# Substitutions in a minibinder against a Sphingomonas STAS/SEC14 protein

The target was a STAS/SEC14 domain-containing protein from Sphingomonas: MTPRFEIVANPALNLVTITIGGFFAQPDIDVFEQARDAAHRQLRCGPNQQLTLVDMREMMIQSQEAIVGFQRVLNNPATKSKRIAIVTGKTLARMQVERAAERRDVQYFSGEPEEAQTWLLNG

The starting design was a 69-residue minibinder: QPLTADEIVAAFRRDGGKNLSFREMDALAEYAKRNPEIQRVAAQIYAAETPAELERHARRLKRLLKELQ

A model of the two together, with the target as the first chain:
Amino acid sequence: MTPRFEIVANPALNLVTITIGGFFAQPDIDVFEQARDAAHRQLRCGPNQQLTLVDMREMMIQSQEAIVGFQRVLNNPATKSKRIAIVTGKTLARMQVERAAERRDVQYFSGEPEEAQTWLLNG
Amino acid sequence: QPLTADEIVAAFRRDGGKNLSFREMDALAEYAKRNPEIQRVAAQIYAAETPAELERHARRLKRLLKELQ
């Protein structure tokens, strides 16, 4: 399963939307981090003020090495989002991300991305 | 040493996959790379609401894993 992601910045909303799927090795995570940082630079807000929506409904179960890599990216205090909404199913992938992400200011959604975006914008 | 099909299936039969170890999750991830149906069946075990449903999917998982060994 080929790793894939799409990252879209919305400066008017201070929002970065990430759609992510497949299997990641560490080099794929490095490329993802670079792309995420580029999206942050498109925003008008200061560091740690951005909102992030992650649609991971197409994510495969990841190796432990990959989970550690994602954990470093998600929990980096220099780039940590104000709030993160994560769209999953009730799946094994949700269990992996819950283990990897700090639970503060992170909310999980089992349905469509619209609910997650509403929560992010109204929090 | 890689986990066998029987060891992975036993982990799912233990608790429906609710508390897989890091080693168990790694093994599952490696098998799922080779056959994505393994991830789908594992998710069905995880979501199972009855022992009969769990056992049906566990048997399918065992067959899929054995095919890769």

The target site combined loop residues (Met1, Phe23, Met60 to Ser63, Lys90 and Thr91) with helical ones (Gln64, Leu92, Met95, Gln96 and Arg99), offering both hydrophobic side chains and polar groups. All structures and binding effects were computed, not measured.

Each candidate was made from the working design, the best sequence so far, and compared with it. Substitutions always refer to the binder.

## Candidate 1: glutamine 39 to valine

Changing glutamine 39 to valine, in helix 3, was predicted to diminish binding. Valine is shorter, nonpolar and less suited to helices, but neither this candidate nor the starting design could be placed reliably on the target, so contacts offered no explanation.

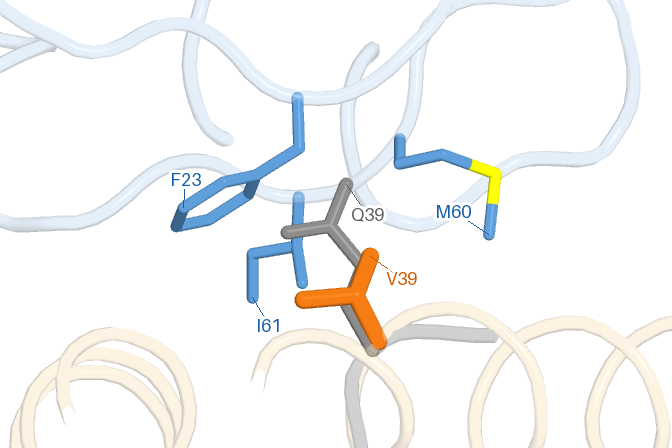
Glutamine 39 (gray) to valine (orange), with the old binder laid onto the new pose and target Phe23, Met60 and Ile61 in blue. Here and below, any dashes link polar atoms that lie close in one sampled model; the description keeps to bonds found in a majority of the models.

## Candidate 2: glutamine 39 to arginine

Glutamine 39 to arginine came out behind in the prediction. It replaced a neutral amide with a longer, positively charged side chain, whose surroundings remained uncertain for lack of a dependable pose.

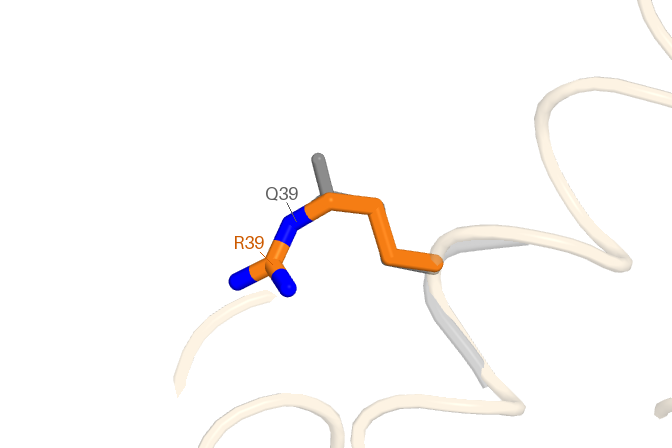
Glutamine 39 to arginine, with the old binder laid onto the new pose and no target residue close enough to draw.

## Candidate 3: phenylalanine 12 to valine

With phenylalanine 12 changed to valine in helix 1, the design was less likely to bind, by the model. Removing the ring may have cost hydrophobic packing, although neither version docked clearly enough to show this.

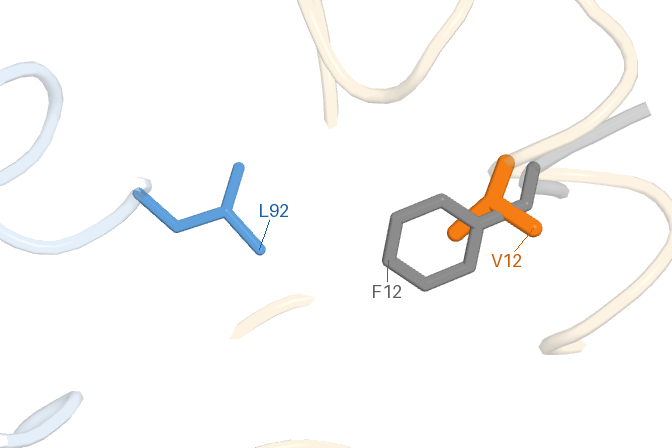
Phenylalanine 12 to valine, beside target Leu92.

## Candidate 4: lysine 18 to phenylalanine

The modelled interface deteriorated on changing lysine 18 to phenylalanine. A flexible, charged loop residue became aromatic and hydrophobic, but with the binder's placement unresolved, no contact could be blamed.

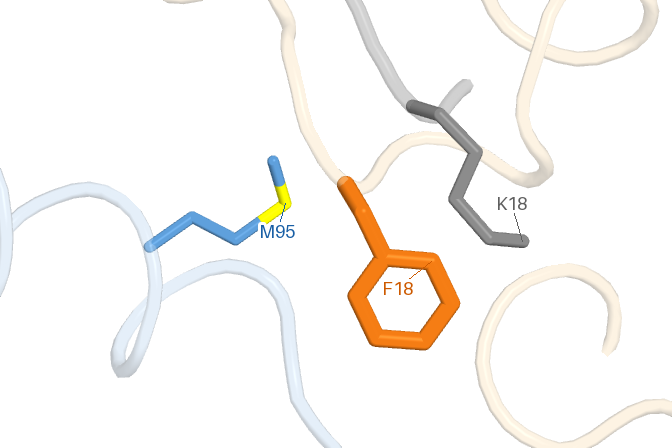
Lysine 18 to phenylalanine, beside target Met95.

## Candidate 5: positions 26, 29 and 32

This candidate combined aspartate 26 to asparagine, alanine 29 to tryptophan and alanine 32 to tyrosine, and came out behind in the prediction. Helix 2 lost a negative charge and gained two bulky rings. No reliable pose emerged, and the three effects could not be separated.

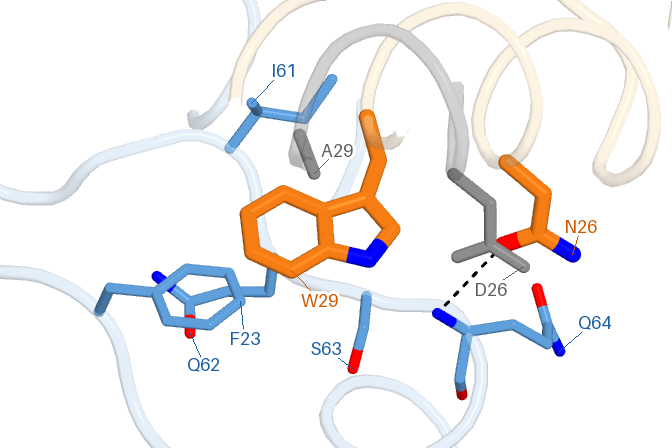
Alanine 29 to tryptophan and aspartate 26 to asparagine, with target Phe23 and Ile61 to Gln64.

## Candidate 6: lysine 33 to leucine

Lysine 33 to leucine, in helix 2, left predicted binding about the same. Exchanging the charge for a helix-friendly hydrophobic side chain did not settle where the binder sat.

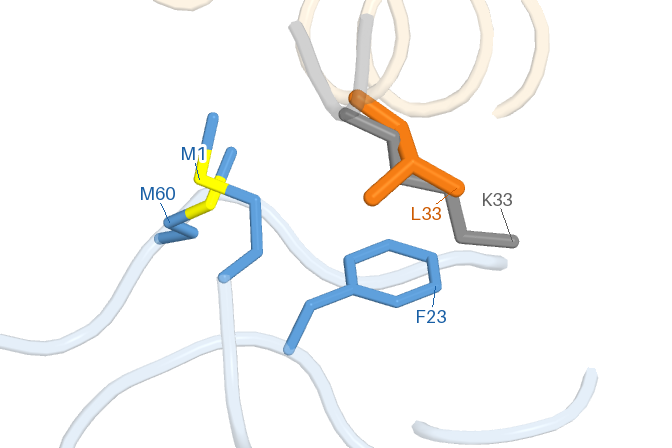
Lysine 33 to leucine, with target Met1, Phe23 and Met60.

## Candidate 7: lysine 33 to tryptophan

Lysine 33 to tryptophan came out roughly level in the prediction. The binder now took a defined pose, with Trp33 against target Met1 and Phe23. These are plausible partners for an aromatic ring, yet they brought no clear advantage, and the starting sequence remained the working design.

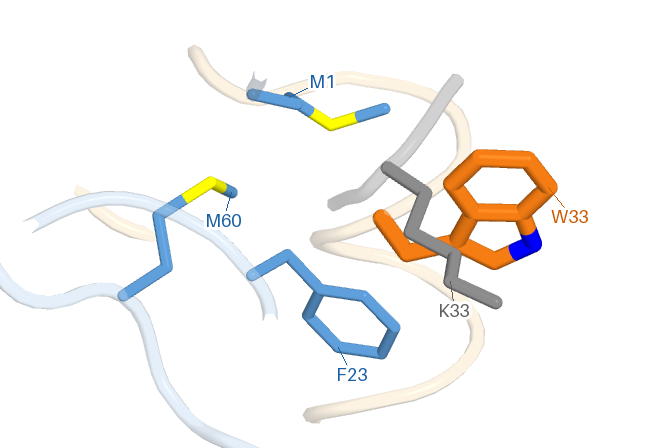
Lysine 33 to tryptophan, with target Met1, Phe23 and Met60.

## Candidate 8: glutamine 39 to asparagine

Glutamine 39 to asparagine was predicted to boost binding greatly. Whereas the starting design had no settled pose, Asn39 packed against target Met60 and hydrogen-bonded to the backbone of target Ile61. Asparagine carries the same amide as glutamine on a chain one carbon shorter, so the gain probably came from holding that group at a suitable distance from the loop. This became the working design.

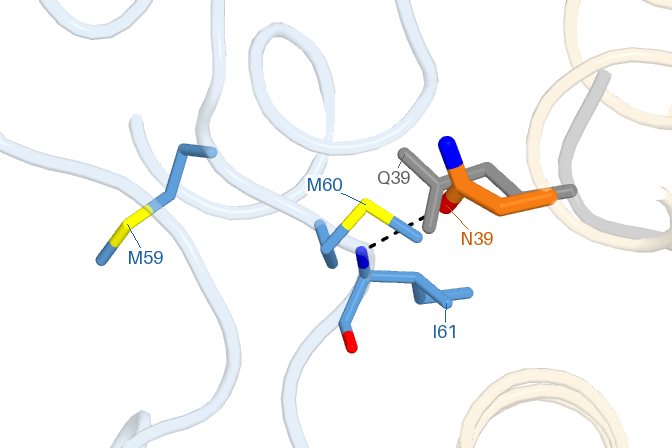
Glutamine 39 to asparagine, with target Met59, Met60 and Ile61.

## Candidate 9: phenylalanine 22 to leucine

Changing phenylalanine 22 to leucine, in helix 2, made the design far less likely to bind, by the model. Phe22 had rested against target Gln64, whereas Leu22 only grazed target Gln64 and Arg99. Binder Ala32 also lost its packing with target Phe23, suggesting that replacing the flat ring with a branched chain altered how the helix sat.

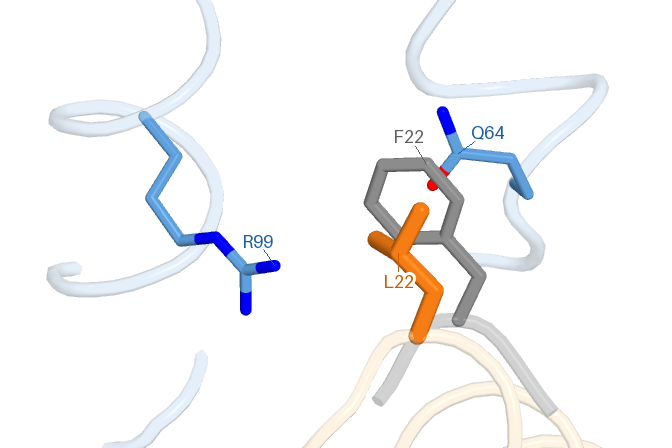
Phenylalanine 22 to leucine, with target Gln64 and Arg99.

## Candidate 10: positions 18, 33 and 39

Together, lysine 18 to valine, lysine 33 to valine and asparagine 39 to methionine came out far behind in the prediction. Lys18 had brushed target Met95, Lys33 had lain against target Phe23, and Asn39 had bonded to the target backbone; now the whole pose was uncertain. Losing the amide was a plausible cause, but either valine could have contributed.

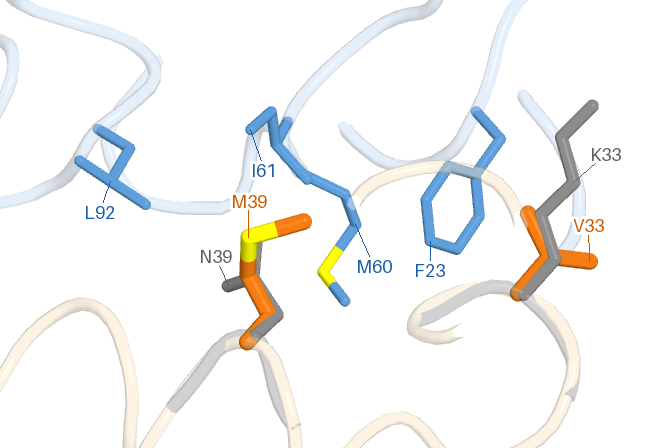
Asparagine 39 to methionine and lysine 33 to valine, laid onto the earlier pose, with target Phe23, Met60, Ile61 and Leu92.

## Candidate 11: alanine 43 to asparagine

The modelled interface improved on changing alanine 43 to asparagine in helix 3. Ala43 had scarcely reached target Lys90, Thr91 and Leu92, while Asn43 packed against Thr91 and hydrogen-bonded to the Leu92 backbone. Binder Met25 also gained packing with target Leu92, and binder Asn39 with target Ile61. A second backbone anchor, one helical turn from the first, may have steadied the helix. The substitution was carried forward.

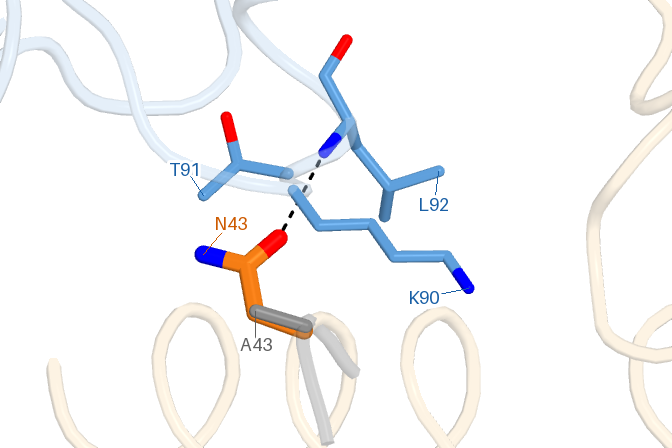
Alanine 43 to asparagine, with target Lys90, Thr91 and Leu92.

## Candidate 12: positions 22, 42 and 46

Phenylalanine 22 to glutamate, alanine 42 to phenylalanine and tyrosine 46 to threonine were jointly predicted to diminish binding sharply. Glu22 kept the contact with target Gln64, and Phe42 pressed on target Leu92, which alanine had only skimmed. In helix 3, Tyr46 had covered target Lys90, Thr91, Leu92 and Met95; Thr46 packed only against Leu92, though it hydrogen-bonded to the Lys90 backbone. Binder Asn39 also lost packing with target Ile61. The smaller footprint at position 46 may have mattered, but was not tested alone.

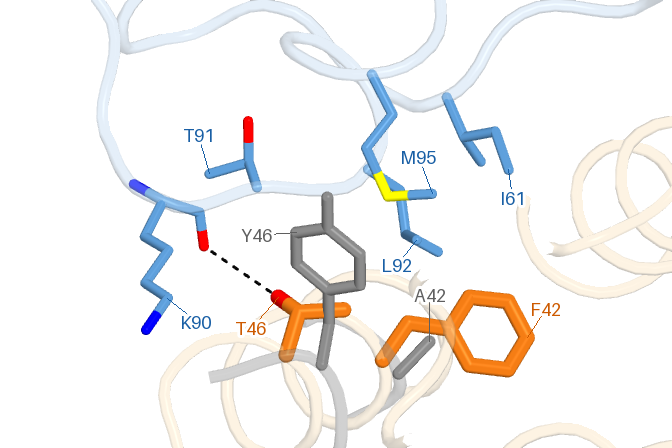
Tyrosine 46 to threonine and alanine 42 to phenylalanine, with target Ile61, Lys90, Thr91, Leu92 and Met95.

## Candidate 13: asparagine 43 to methionine

By the model, asparagine 43 to methionine made binding far less likely. The defined pose, with Asn43 against target Thr91, gave way to an uncertain one. Methionine lacks the amide that had bonded to the backbone of target Leu92, which probably contributed.

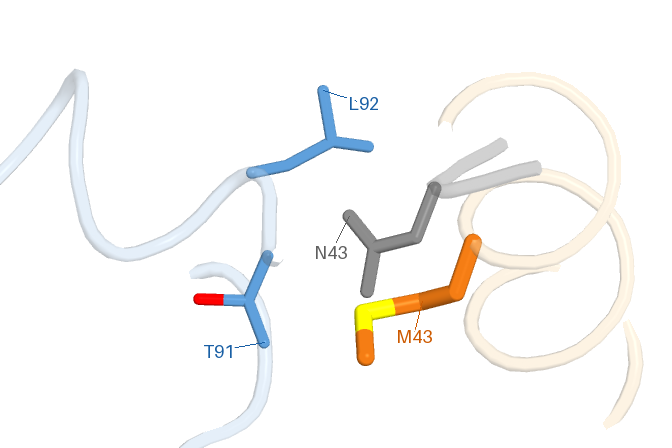
Asparagine 43 to methionine, with target Thr91 and Leu92.

## Candidate 14: asparagine 39 to phenylalanine

Asparagine 39 to phenylalanine caused the modelled interface to deteriorate severely. The ring still packed against target Met60 and Ile61, but could not form the backbone hydrogen bond. Elsewhere, binder Leu20 gained packing with target Met95, while binder Met25 lost it with target Leu92. Hydrophobic contact apparently could not replace a well-placed amide.

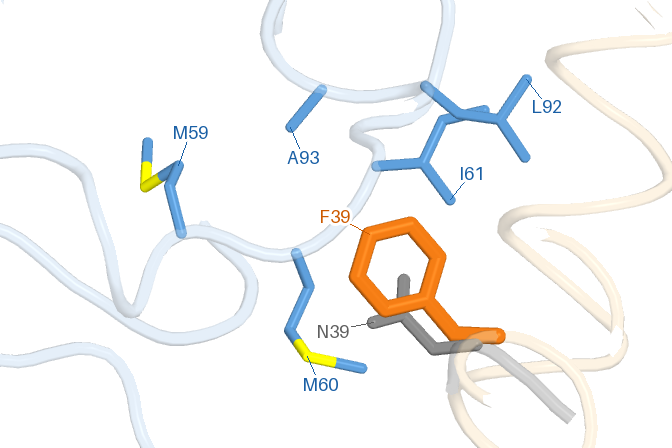
Asparagine 39 to phenylalanine, with target Met59, Met60, Ile61, Leu92 and Ala93.

## Candidate 15: asparagine 43 to valine

Asparagine 43 to valine came out far behind in the prediction. Val43 packed against target Leu92 instead of Thr91 and made no hydrogen bond. Binder Met25 shifted from target Leu92 to Arg99, and binder Ala32 and Asn39 lost packing with target Phe23 and Ile61, respectively. As with methionine, the result suggested that this position needed its polar group.

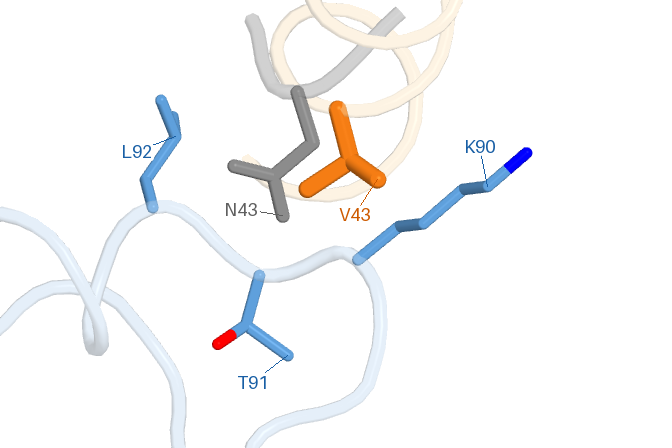
Asparagine 43 to valine, with target Lys90, Thr91 and Leu92.

## Candidate 16: alanine 42 to phenylalanine

On its own, alanine 42 to phenylalanine in helix 3 was predicted to diminish binding. Ala42 had lightly touched target Ile61 and Leu92; Phe42 packed against Leu92. Binder Ala29 replaced Ala32 against target Phe23, while binder Met25 and Asn39 lost packing with target Leu92 and Ile61, respectively. The ring may have been too bulky to fit without disturbing its neighbours.

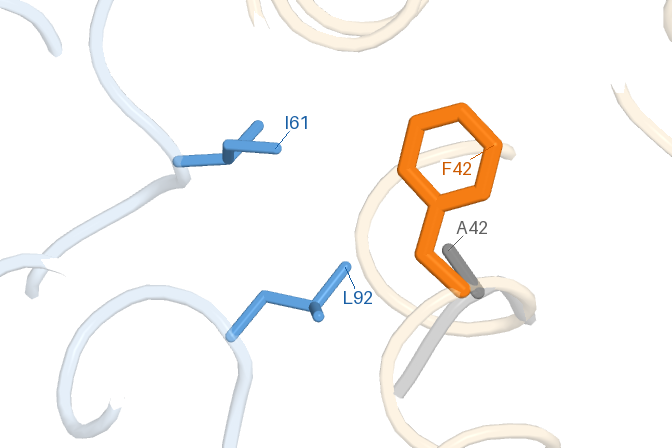
Alanine 42 to phenylalanine, with target Ile61 and Leu92.

## Candidate 17: positions 22, 30 and 42

Combining phenylalanine 22 to proline, glutamate 30 to arginine and alanine 42 to leucine put this candidate ahead in the prediction. Pro22 preserved packing with target Gln64, position 30 in helix 2 made no consistent target contact before or after, and Leu42 turned a glancing contact with target Ile61 into packing. Binder Asp26 gained contact with target Ser63, while binder Leu28 and Asn39 stopped packing against target Ile61.

Proline is often comfortable at the start of a helix, and leucine suits a hydrophobic partner, but no single substitution could be credited. All three entered the working design.

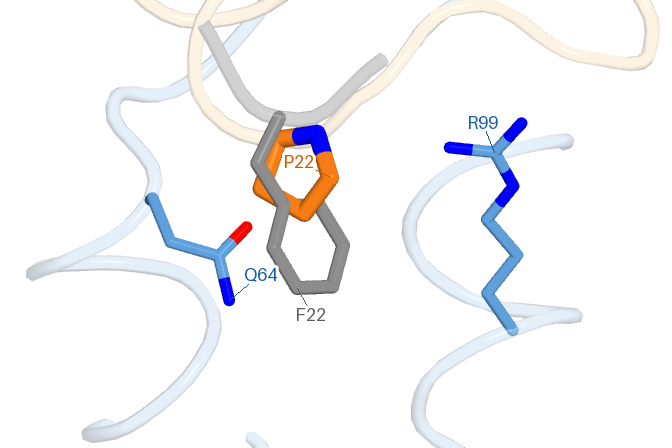
Phenylalanine 22 to proline, with target Gln64 and Arg99.

## Candidate 18: tyrosine 46 to phenylalanine

Tyrosine 46 to phenylalanine was predicted to diminish binding greatly. Tyr46 had spanned target Lys90, Thr91, Leu92 and Met95, and removing just its hydroxyl left no trustworthy pose. That group had shown no hydrogen bond to the target, so the contacts did not explain the size of the loss.

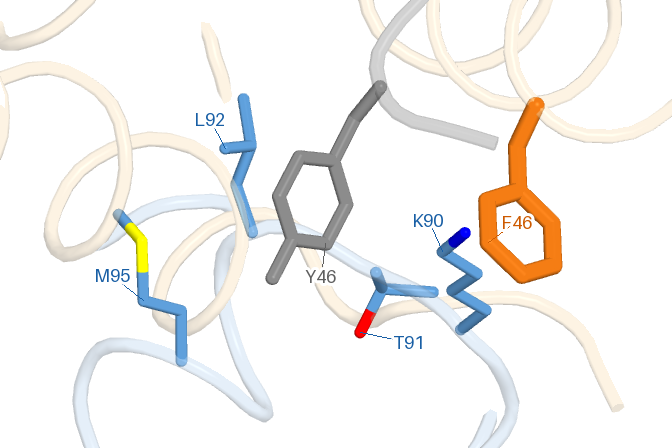
Tyrosine 46 to phenylalanine, laid onto the earlier pose, with target Lys90, Thr91, Leu92 and Met95.

## The final design and the target's preferences

Candidate 17 was the best overall, far ahead of the start in the prediction. It carried Pro22, Arg30, Asn39, Leu42 and Asn43.

Its sequence was: QPLTADEIVAAFRRDGGKNLSPREMDALARYAKRNPEINRVLNQIYAAETPAELERHARRLKRLLKELQ

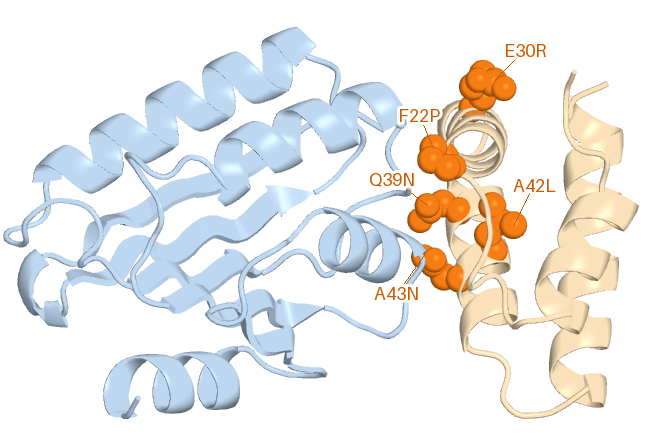
The final complex, with the target pale blue, the binder pale orange and side chains that differ from the start as orange spheres.

In this confidently modelled interface, binder helix 2 set Pro22 against target Gln64, Met25 against target Met95 and Gln96, Ala29 against target Ile61 and Gln62, and Lys33 against target Phe23. Binder Asp26 hydrogen-bonded to the backbone of target Gln64, and the binder backbone at Lys18 and Leu20 bonded to target Arg99.

Above all, the predictions favored short amides on helix 3 that reached the target's backbone: Asn39 for target Ile61 and Asn43 for target Leu92. They also favored tyrosine at binder position 46, lying across target Lys90 to Leu92 and Met95, and phenylalanine at position 12, against target Leu92. Leucine at 42, proline at 22 and arginine at 30 were supported only as a set.

The predictions argued against hydrophobic replacements for either asparagine, longer polar side chains at 39, phenylalanine at 18, 42 or 46, valine at 12 and leucine at 22. Added hydrophobicity at 33 brought no clear benefit in the starting design. Overall, the model favored precisely placed backbone hydrogen bonds, surrounded by side chains that packed without crowding.